# Fitting a minibinder to a DUF362 protein

The surface this binder covered had a largely hydrophobic helix and loop, a mixed patch of polar, acidic and nonpolar side chains, and a phenylalanine-rich stretch near the N-terminus. It belonged to a DUF362 domain-containing protein from Puniceicoccales.

Target sequence: MHRLFKFFLPILSLGGTLLTAAPDYKPDADLQAYVWEYPLNGFTEADYYAGVETSFRVYEKHASRKLGPGERKKAGIKIYTASGPGLATPKNLVKAVIEALVERGFAKSDIFIIDYDESRMRKAGYLPRESVADRTFEGVPVIALDSGDYFNENWFYDSNLPSRERLAQAIANYNMQFDSDPNDRKSFLNTPLLLDVEFWINLPMVADSDALGVSGALGNATLWNVSNNQRFFASPANAPVAAAEIGGIPELRDTWVFNIITLENYQYMGGPRYNAMYTAQEKKLWMSANPVALDYLMWKRIKRLKESQQFPVSEQDPPLFEYAKAVGLGPYDMNDLKLRRLAPASQ

The starting minibinder, with 92 residues and four helices: MSERERFLKIVEIRLNNIKSLYKERGHTEEGLRVILMEIKFLLEYAKIPPESEYFKLLRKAMNLLKEGKEEETKKTIEEIFSKLEEQIEKEK

All structures and binding effects described here were computed, not measured. Each trial altered the incumbent, the best design so far, and its substitutions were carried forward only if they improved on it.

1. With valine in place of Ile13 and glutamate in place of Arg14, computed binding went down. On helix 1, Ile13 had rested against target Glu322 and Tyr323, while Arg14 had hydrogen-bonded to target Asn238. The variant could not be placed reliably, so the effects of a smaller side chain and a reversed charge remained unresolved.

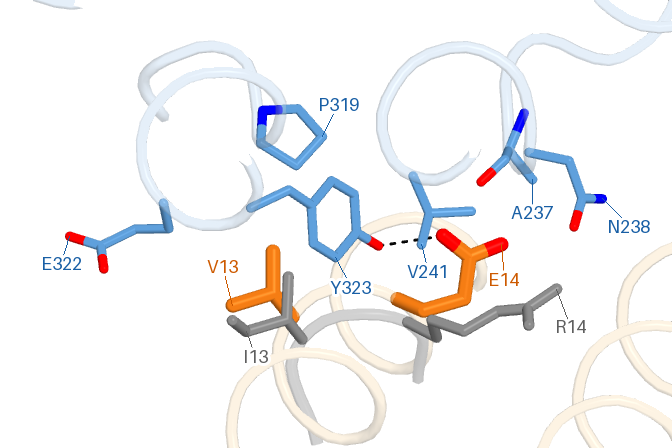
Valine in place of Ile13 and glutamate in place of Arg14 near target Asn238, Glu322 and Tyr323, with old side chains gray, new ones orange and target residues blue. The close-ups each come from a single predicted structure, whose polar contacts are dashed; the text goes by what most predictions agree on, which may be fewer bonds.

2. Histidine in place of Arg6, glutamine in place of Glu38 and phenylalanine in place of Lys47 made a poorer predicted binder. Arg6 had formed a salt bridge with target Asp24, Glu38 had hydrogen-bonded to target Ser235 and Asn238, and Lys47 had touched target Ile11. No dependable complex emerged to show which contacts survived.

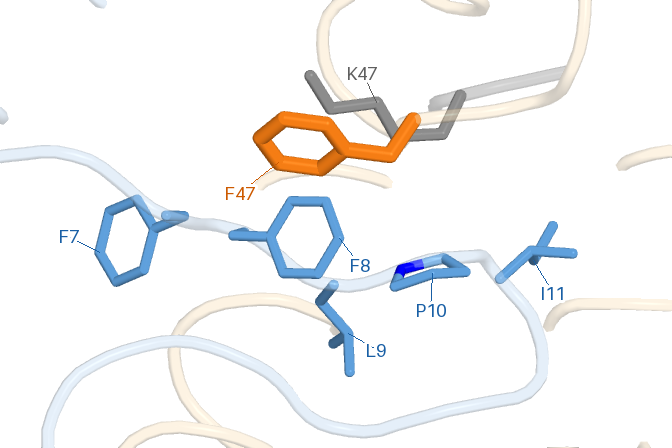
Phenylalanine in place of Lys47, with target Phe7, Phe8 and Ile11.

3. Tryptophan in place of both Tyr45 and Gln87 lowered computed binding. Tyr45 on helix 2 had hydrogen-bonded to target Glu245, and Gln87 on helix 4 had lain against target Phe5. The larger rings may have fitted badly, but their placement was uncertain.

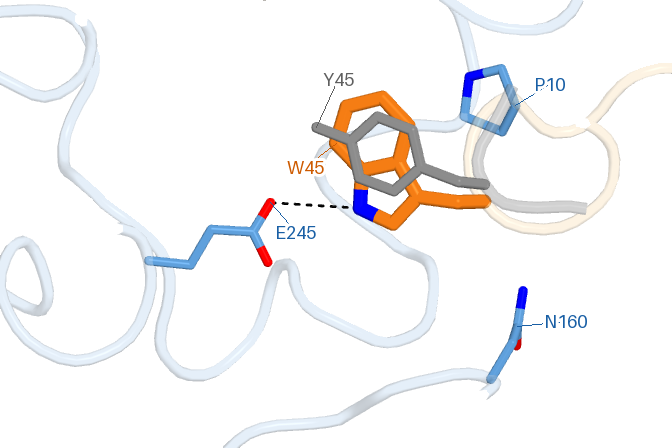
Tryptophan in place of Tyr45, with target Pro10, Asn160 and Glu245.

4. Serine in place of Ala46 left computed binding about the same. At the end of helix 2, alanine had packed against target Phe8, whereas serine only grazed target Phe5. The original contact therefore seemed dispensable.

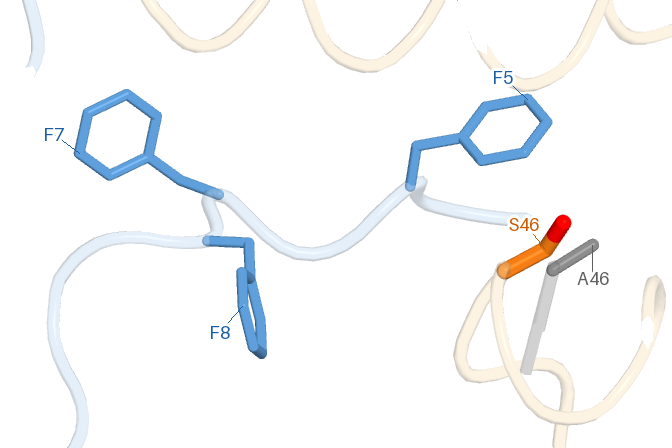
Serine in place of Ala46, with target Phe5, Phe7 and Phe8.

5. Valine in place of Ile88 made little difference to computed binding. This helix 4 residue had only brushed target Phe5, so trimming it probably sacrificed little, although the variant's position on the target was unclear.

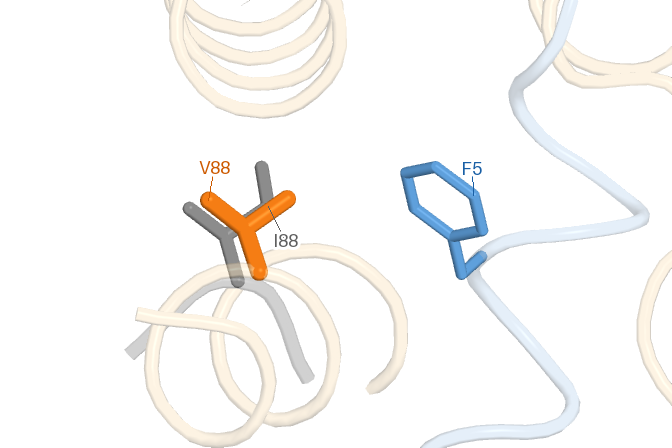
Valine in place of Ile88, with target Phe5.

6. Tyrosine in place of Arg14 and methionine in place of Lys47 gave a far better predicted binder, the new incumbent. Tyr14 kept the hydrogen bond to target Asn238 and packed against that residue, Ala237 and Val241. In the loop after helix 2, Met47 exchanged target Ile11 for Lys6 and Phe8. Binder Glu38 and Tyr45 also gained packing, though Glu38 lost its bond to target Asn238. A ring with a polar tip plausibly suited this mixed patch, but neither substitution was tested alone.

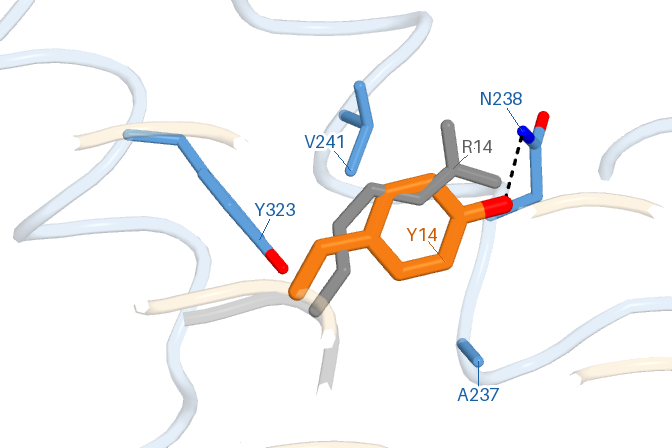
Tyrosine in place of Arg14, with target Ala237, Asn238, Val241 and Tyr323.

7. With arginine in place of Tyr45, computed binding fell. Tyrosine had packed against target Pro10, Val241 and Glu245 while hydrogen-bonding to the glutamate. Arginine offered only a salt bridge to that glutamate, which apparently could not make up for the ring's packing.

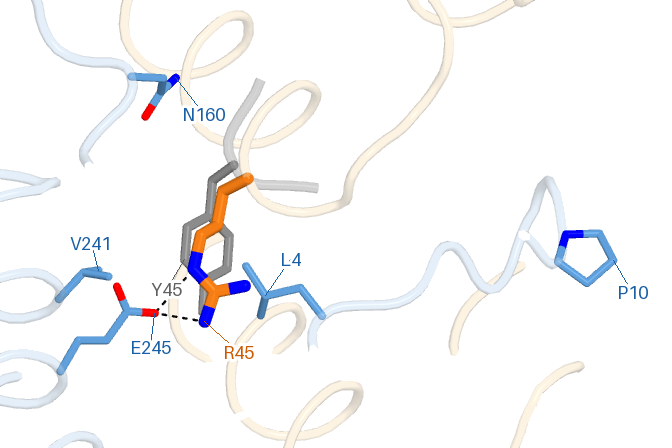
Arginine in place of Tyr45, with target Pro10, Val241 and Glu245.

8. Aspartate in place of Glu44 and asparagine in place of Ala46 produced a comparable predicted binder. The shorter Asp44 still touched target Asn160 but lost the hydrogen bond, and position 46 let go of target Phe5. Neither helix 2 interaction appeared essential.

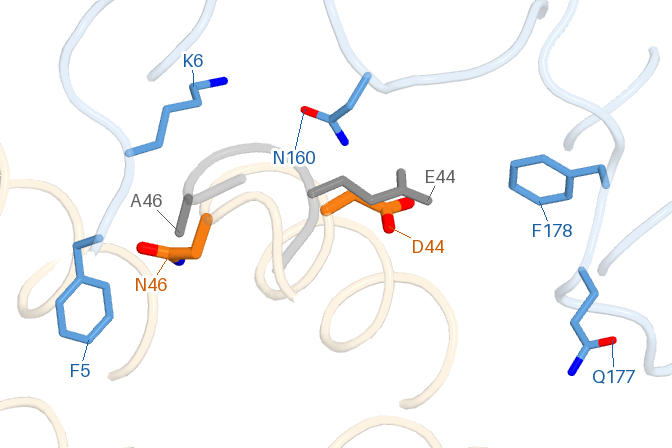
Aspartate in place of Glu44 and asparagine in place of Ala46, with target Phe5 and Asn160.

9. Glutamate in place of Ile13 and phenylalanine in place of Met62 sent computed binding down. Glu13 kept its neighbors but brought a negative charge close to target Glu322. On helix 3, Phe62 met target Met176 as methionine had. Charge repulsion was a plausible cause, though the pairing left it unproven.

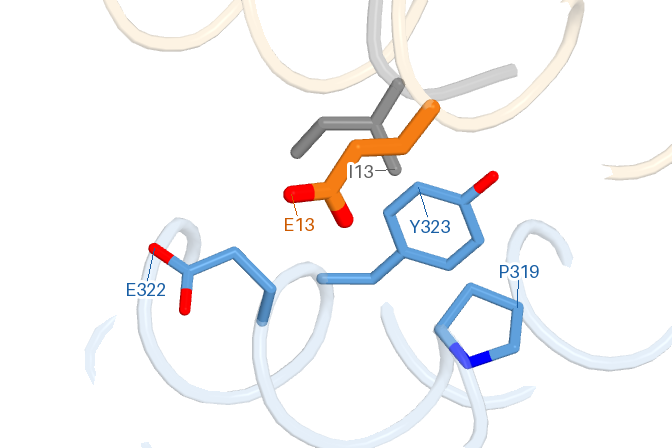
Glutamate in place of Ile13, with target Pro319, Glu322 and Tyr323.

10. With lysine in place of Glu3 and asparagine in place of Leu84, computed binding held roughly steady. Position 3, early in helix 1, moved from target Leu9 to Pro23, and position 84 on helix 4 lost a faint contact with target Phe5. Both positions seemed peripheral.

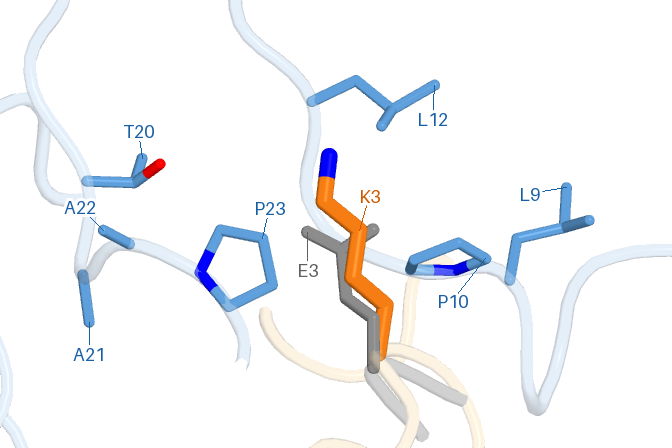
Lysine in place of Glu3, with target Leu9 and Pro23.

11. Tyrosine in place of Ile13 and glutamate in place of Ala46 made a far poorer predicted binder. Tyr13 gained a hydrogen bond to target Glu322, but binder Lys9 lost its salt bridge to that residue. Glu46 set a charge against target Phe5 and Phe7, whose rings offer little compensation for displaced water. Either change could have been costly.

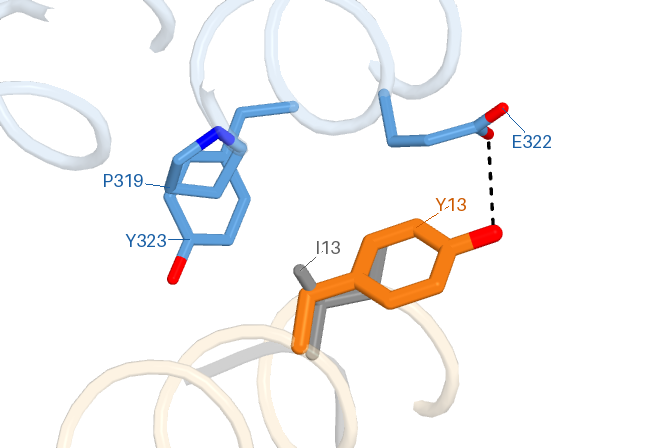
Tyrosine in place of Ile13, with target Pro319, Glu322 and Tyr323.

12. Isoleucine in place of Glu38 and histidine in place of Tyr54 drove computed binding sharply down. Glu38 on helix 2 had hydrogen-bonded to target Ser235 and the backbone of Ala237, which a hydrocarbon side chain cannot do. Tyr54 on helix 3 had touched target Leu4. Losing the polar bonds may have mattered, but there was no trustworthy structure to confirm it.

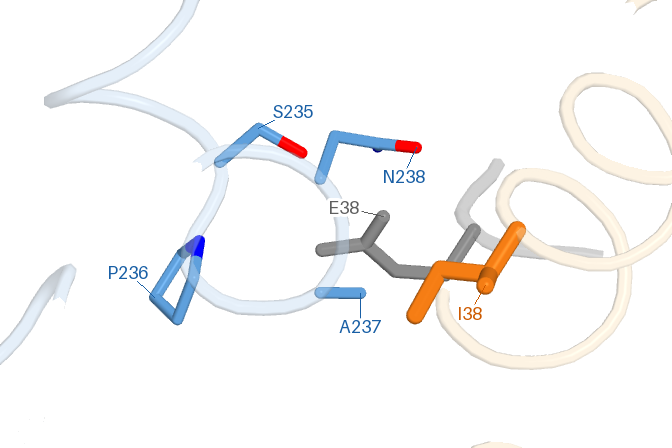
Isoleucine in place of Glu38, with target Ser235, Ala237 and Asn238.

13. Phenylalanine in place of Tyr14 yielded a poorer predicted binder. The ring still lay against target Ala237, Asn238 and Val241, but the hydrogen bond to Asn238 was gone. Since only a hydroxyl was removed, that group appeared to matter, although some contacts near the target's N-terminus also disappeared.

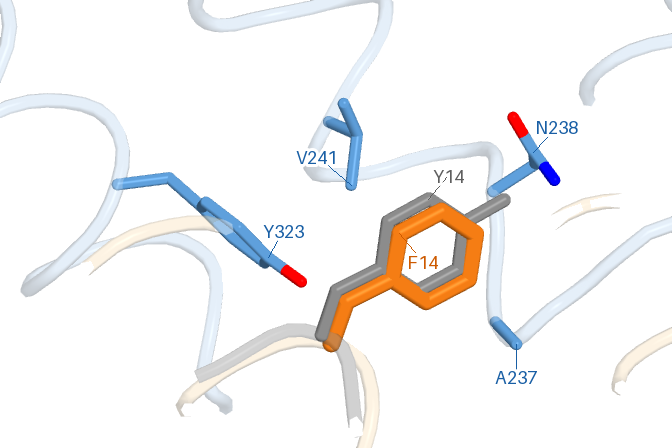
Phenylalanine in place of Tyr14, with target Ala237, Asn238, Val241 and Tyr323.

14. With lysine in place of Arg33, computed binding went up, and this variant became the incumbent. On helix 2, Lys33 preserved the hydrogen bond to the backbone of target Ile171 and the contact with Tyr174, while adding packing against Ile171. Binder Glu29 and Met37 gained packing against target Tyr174 and Ala170, respectively. The slimmer side chain may have allowed a closer fit.

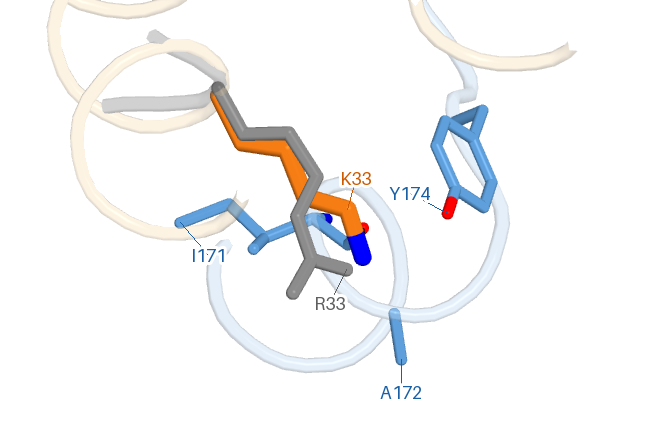
Lysine in place of Arg33, with target Ile171, Ala172 and Tyr174.

15. Leucine in place of Asn17 and methionine in place of Arg25 gave a much poorer predicted binder. On helix 1, Asn17 had sat against target Pro319, and Arg25 had just reached target Pro236. The variant had no reliable placement, and those modest contacts did not explain so large a drop.

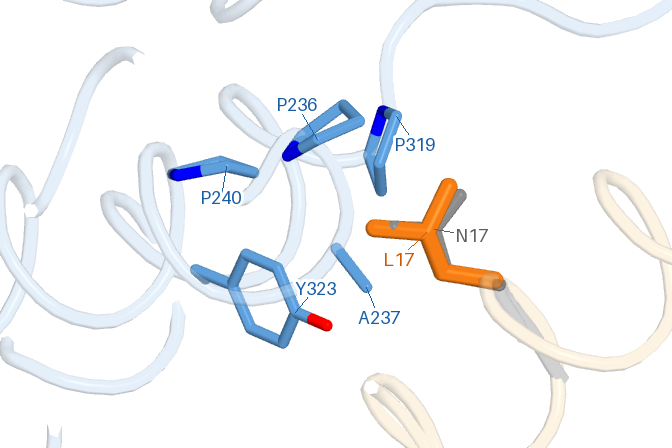
Leucine in place of Asn17, superimposed on the earlier design's pose, with target Pro236, Ala237 and Pro319.

16. With glutamine in place of Arg6, tyrosine in place of Ile13 and histidine in place of Tyr45, computed binding fell steeply. The binder shifted, and Gln6 only skimmed target Ala326 and Val327, where arginine had packed. Tyr13 again hydrogen-bonded to target Glu322. His45 kept the bond to target Glu245 but lost the packing there and against Val241. Hydrogen bonds apparently could not replace packing, though no single substitution could be blamed.

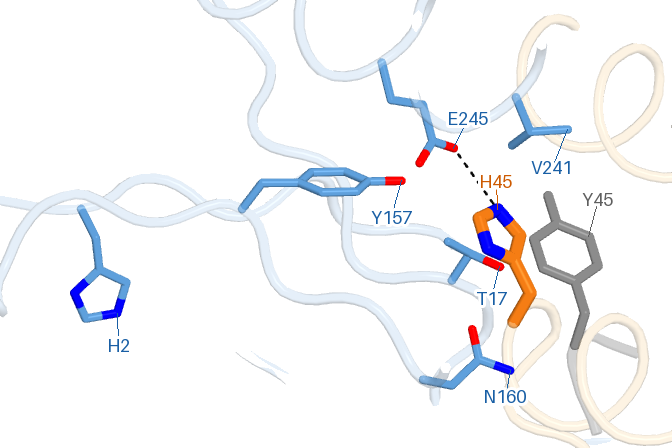
Histidine in place of Tyr45, with target Asn160, Val241 and Glu245.

17. Arginine in place of Phe7, glutamine in place of Leu8 and arginine in place of Glu44 raised computed binding, and all three were kept. Neither helix 1 position had held a steady contact in the incumbent; now Arg7 met the target's Phe7, while Gln8 stayed free. Arg44 hydrogen-bonded to the backbone of target Asn160, a residue Glu44 had also engaged, and binder Tyr14 gained a bond to that asparagine. The improvement came despite Arg44 approaching the like charge of target Arg185, and could not be assigned to one substitution.

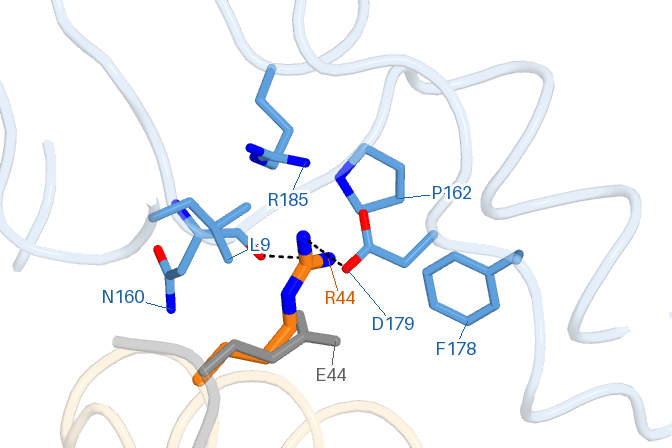
Arginine in place of Glu44, with target Asn160, Phe178 and Arg185.

The best design came from trial 17 and was a far better predicted binder than the start, with a confidently modelled interface. It carried Arg7, Gln8, Tyr14, Lys33, Arg44 and Met47.

Final sequence: MSERERRQKIVEIYLNNIKSLYKERGHTEEGLKVILMEIKFLLRYAMIPPESEYFKLLRKAMNLLKEGKEEETKKTIEEIFSKLEEQIEKEK

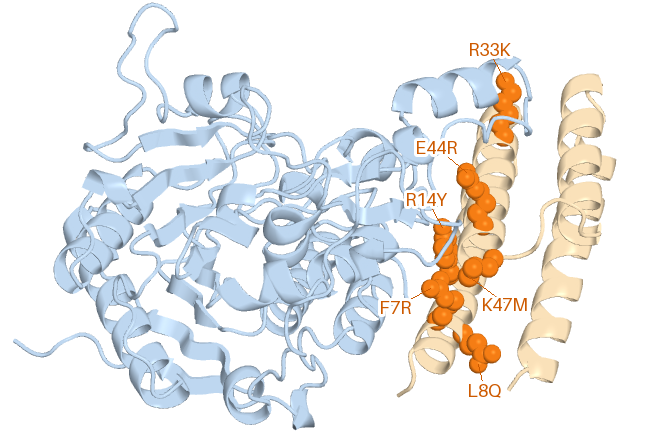
The final complex, with the target pale blue, the binder pale orange and side chains that differ from the start as orange spheres.

Against this target, the predictions favored side chains on binder helices 1 and 2 that combined packing with hydrogen bonding. The clearest cases were tyrosine at 14 facing target Asn238, tyrosine at 45 facing target Val241 and Glu245, and lysine at 33 against target Ile171 and Tyr174. Binder Met37 and Phe41 covered the hydrophobic region around target Leu167, though neither was varied.

Combined substitutions gave weaker support for keeping the binder's Glu38 as a hydrogen-bond acceptor, Ile13 as a medium-sized hydrophobe, Asn17 as a small polar residue and Arg6 as a long side chain. The predictions disfavored removing the hydroxyl at 14 or trading the ring at 45 for a salt bridge and, less certainly, putting an acid or a bulky ring beside target Glu322. Binder positions 3, 46, 84 and 88, facing the target's N-terminal stretch, tolerated most changes tried, with glutamate at 46 a possible exception.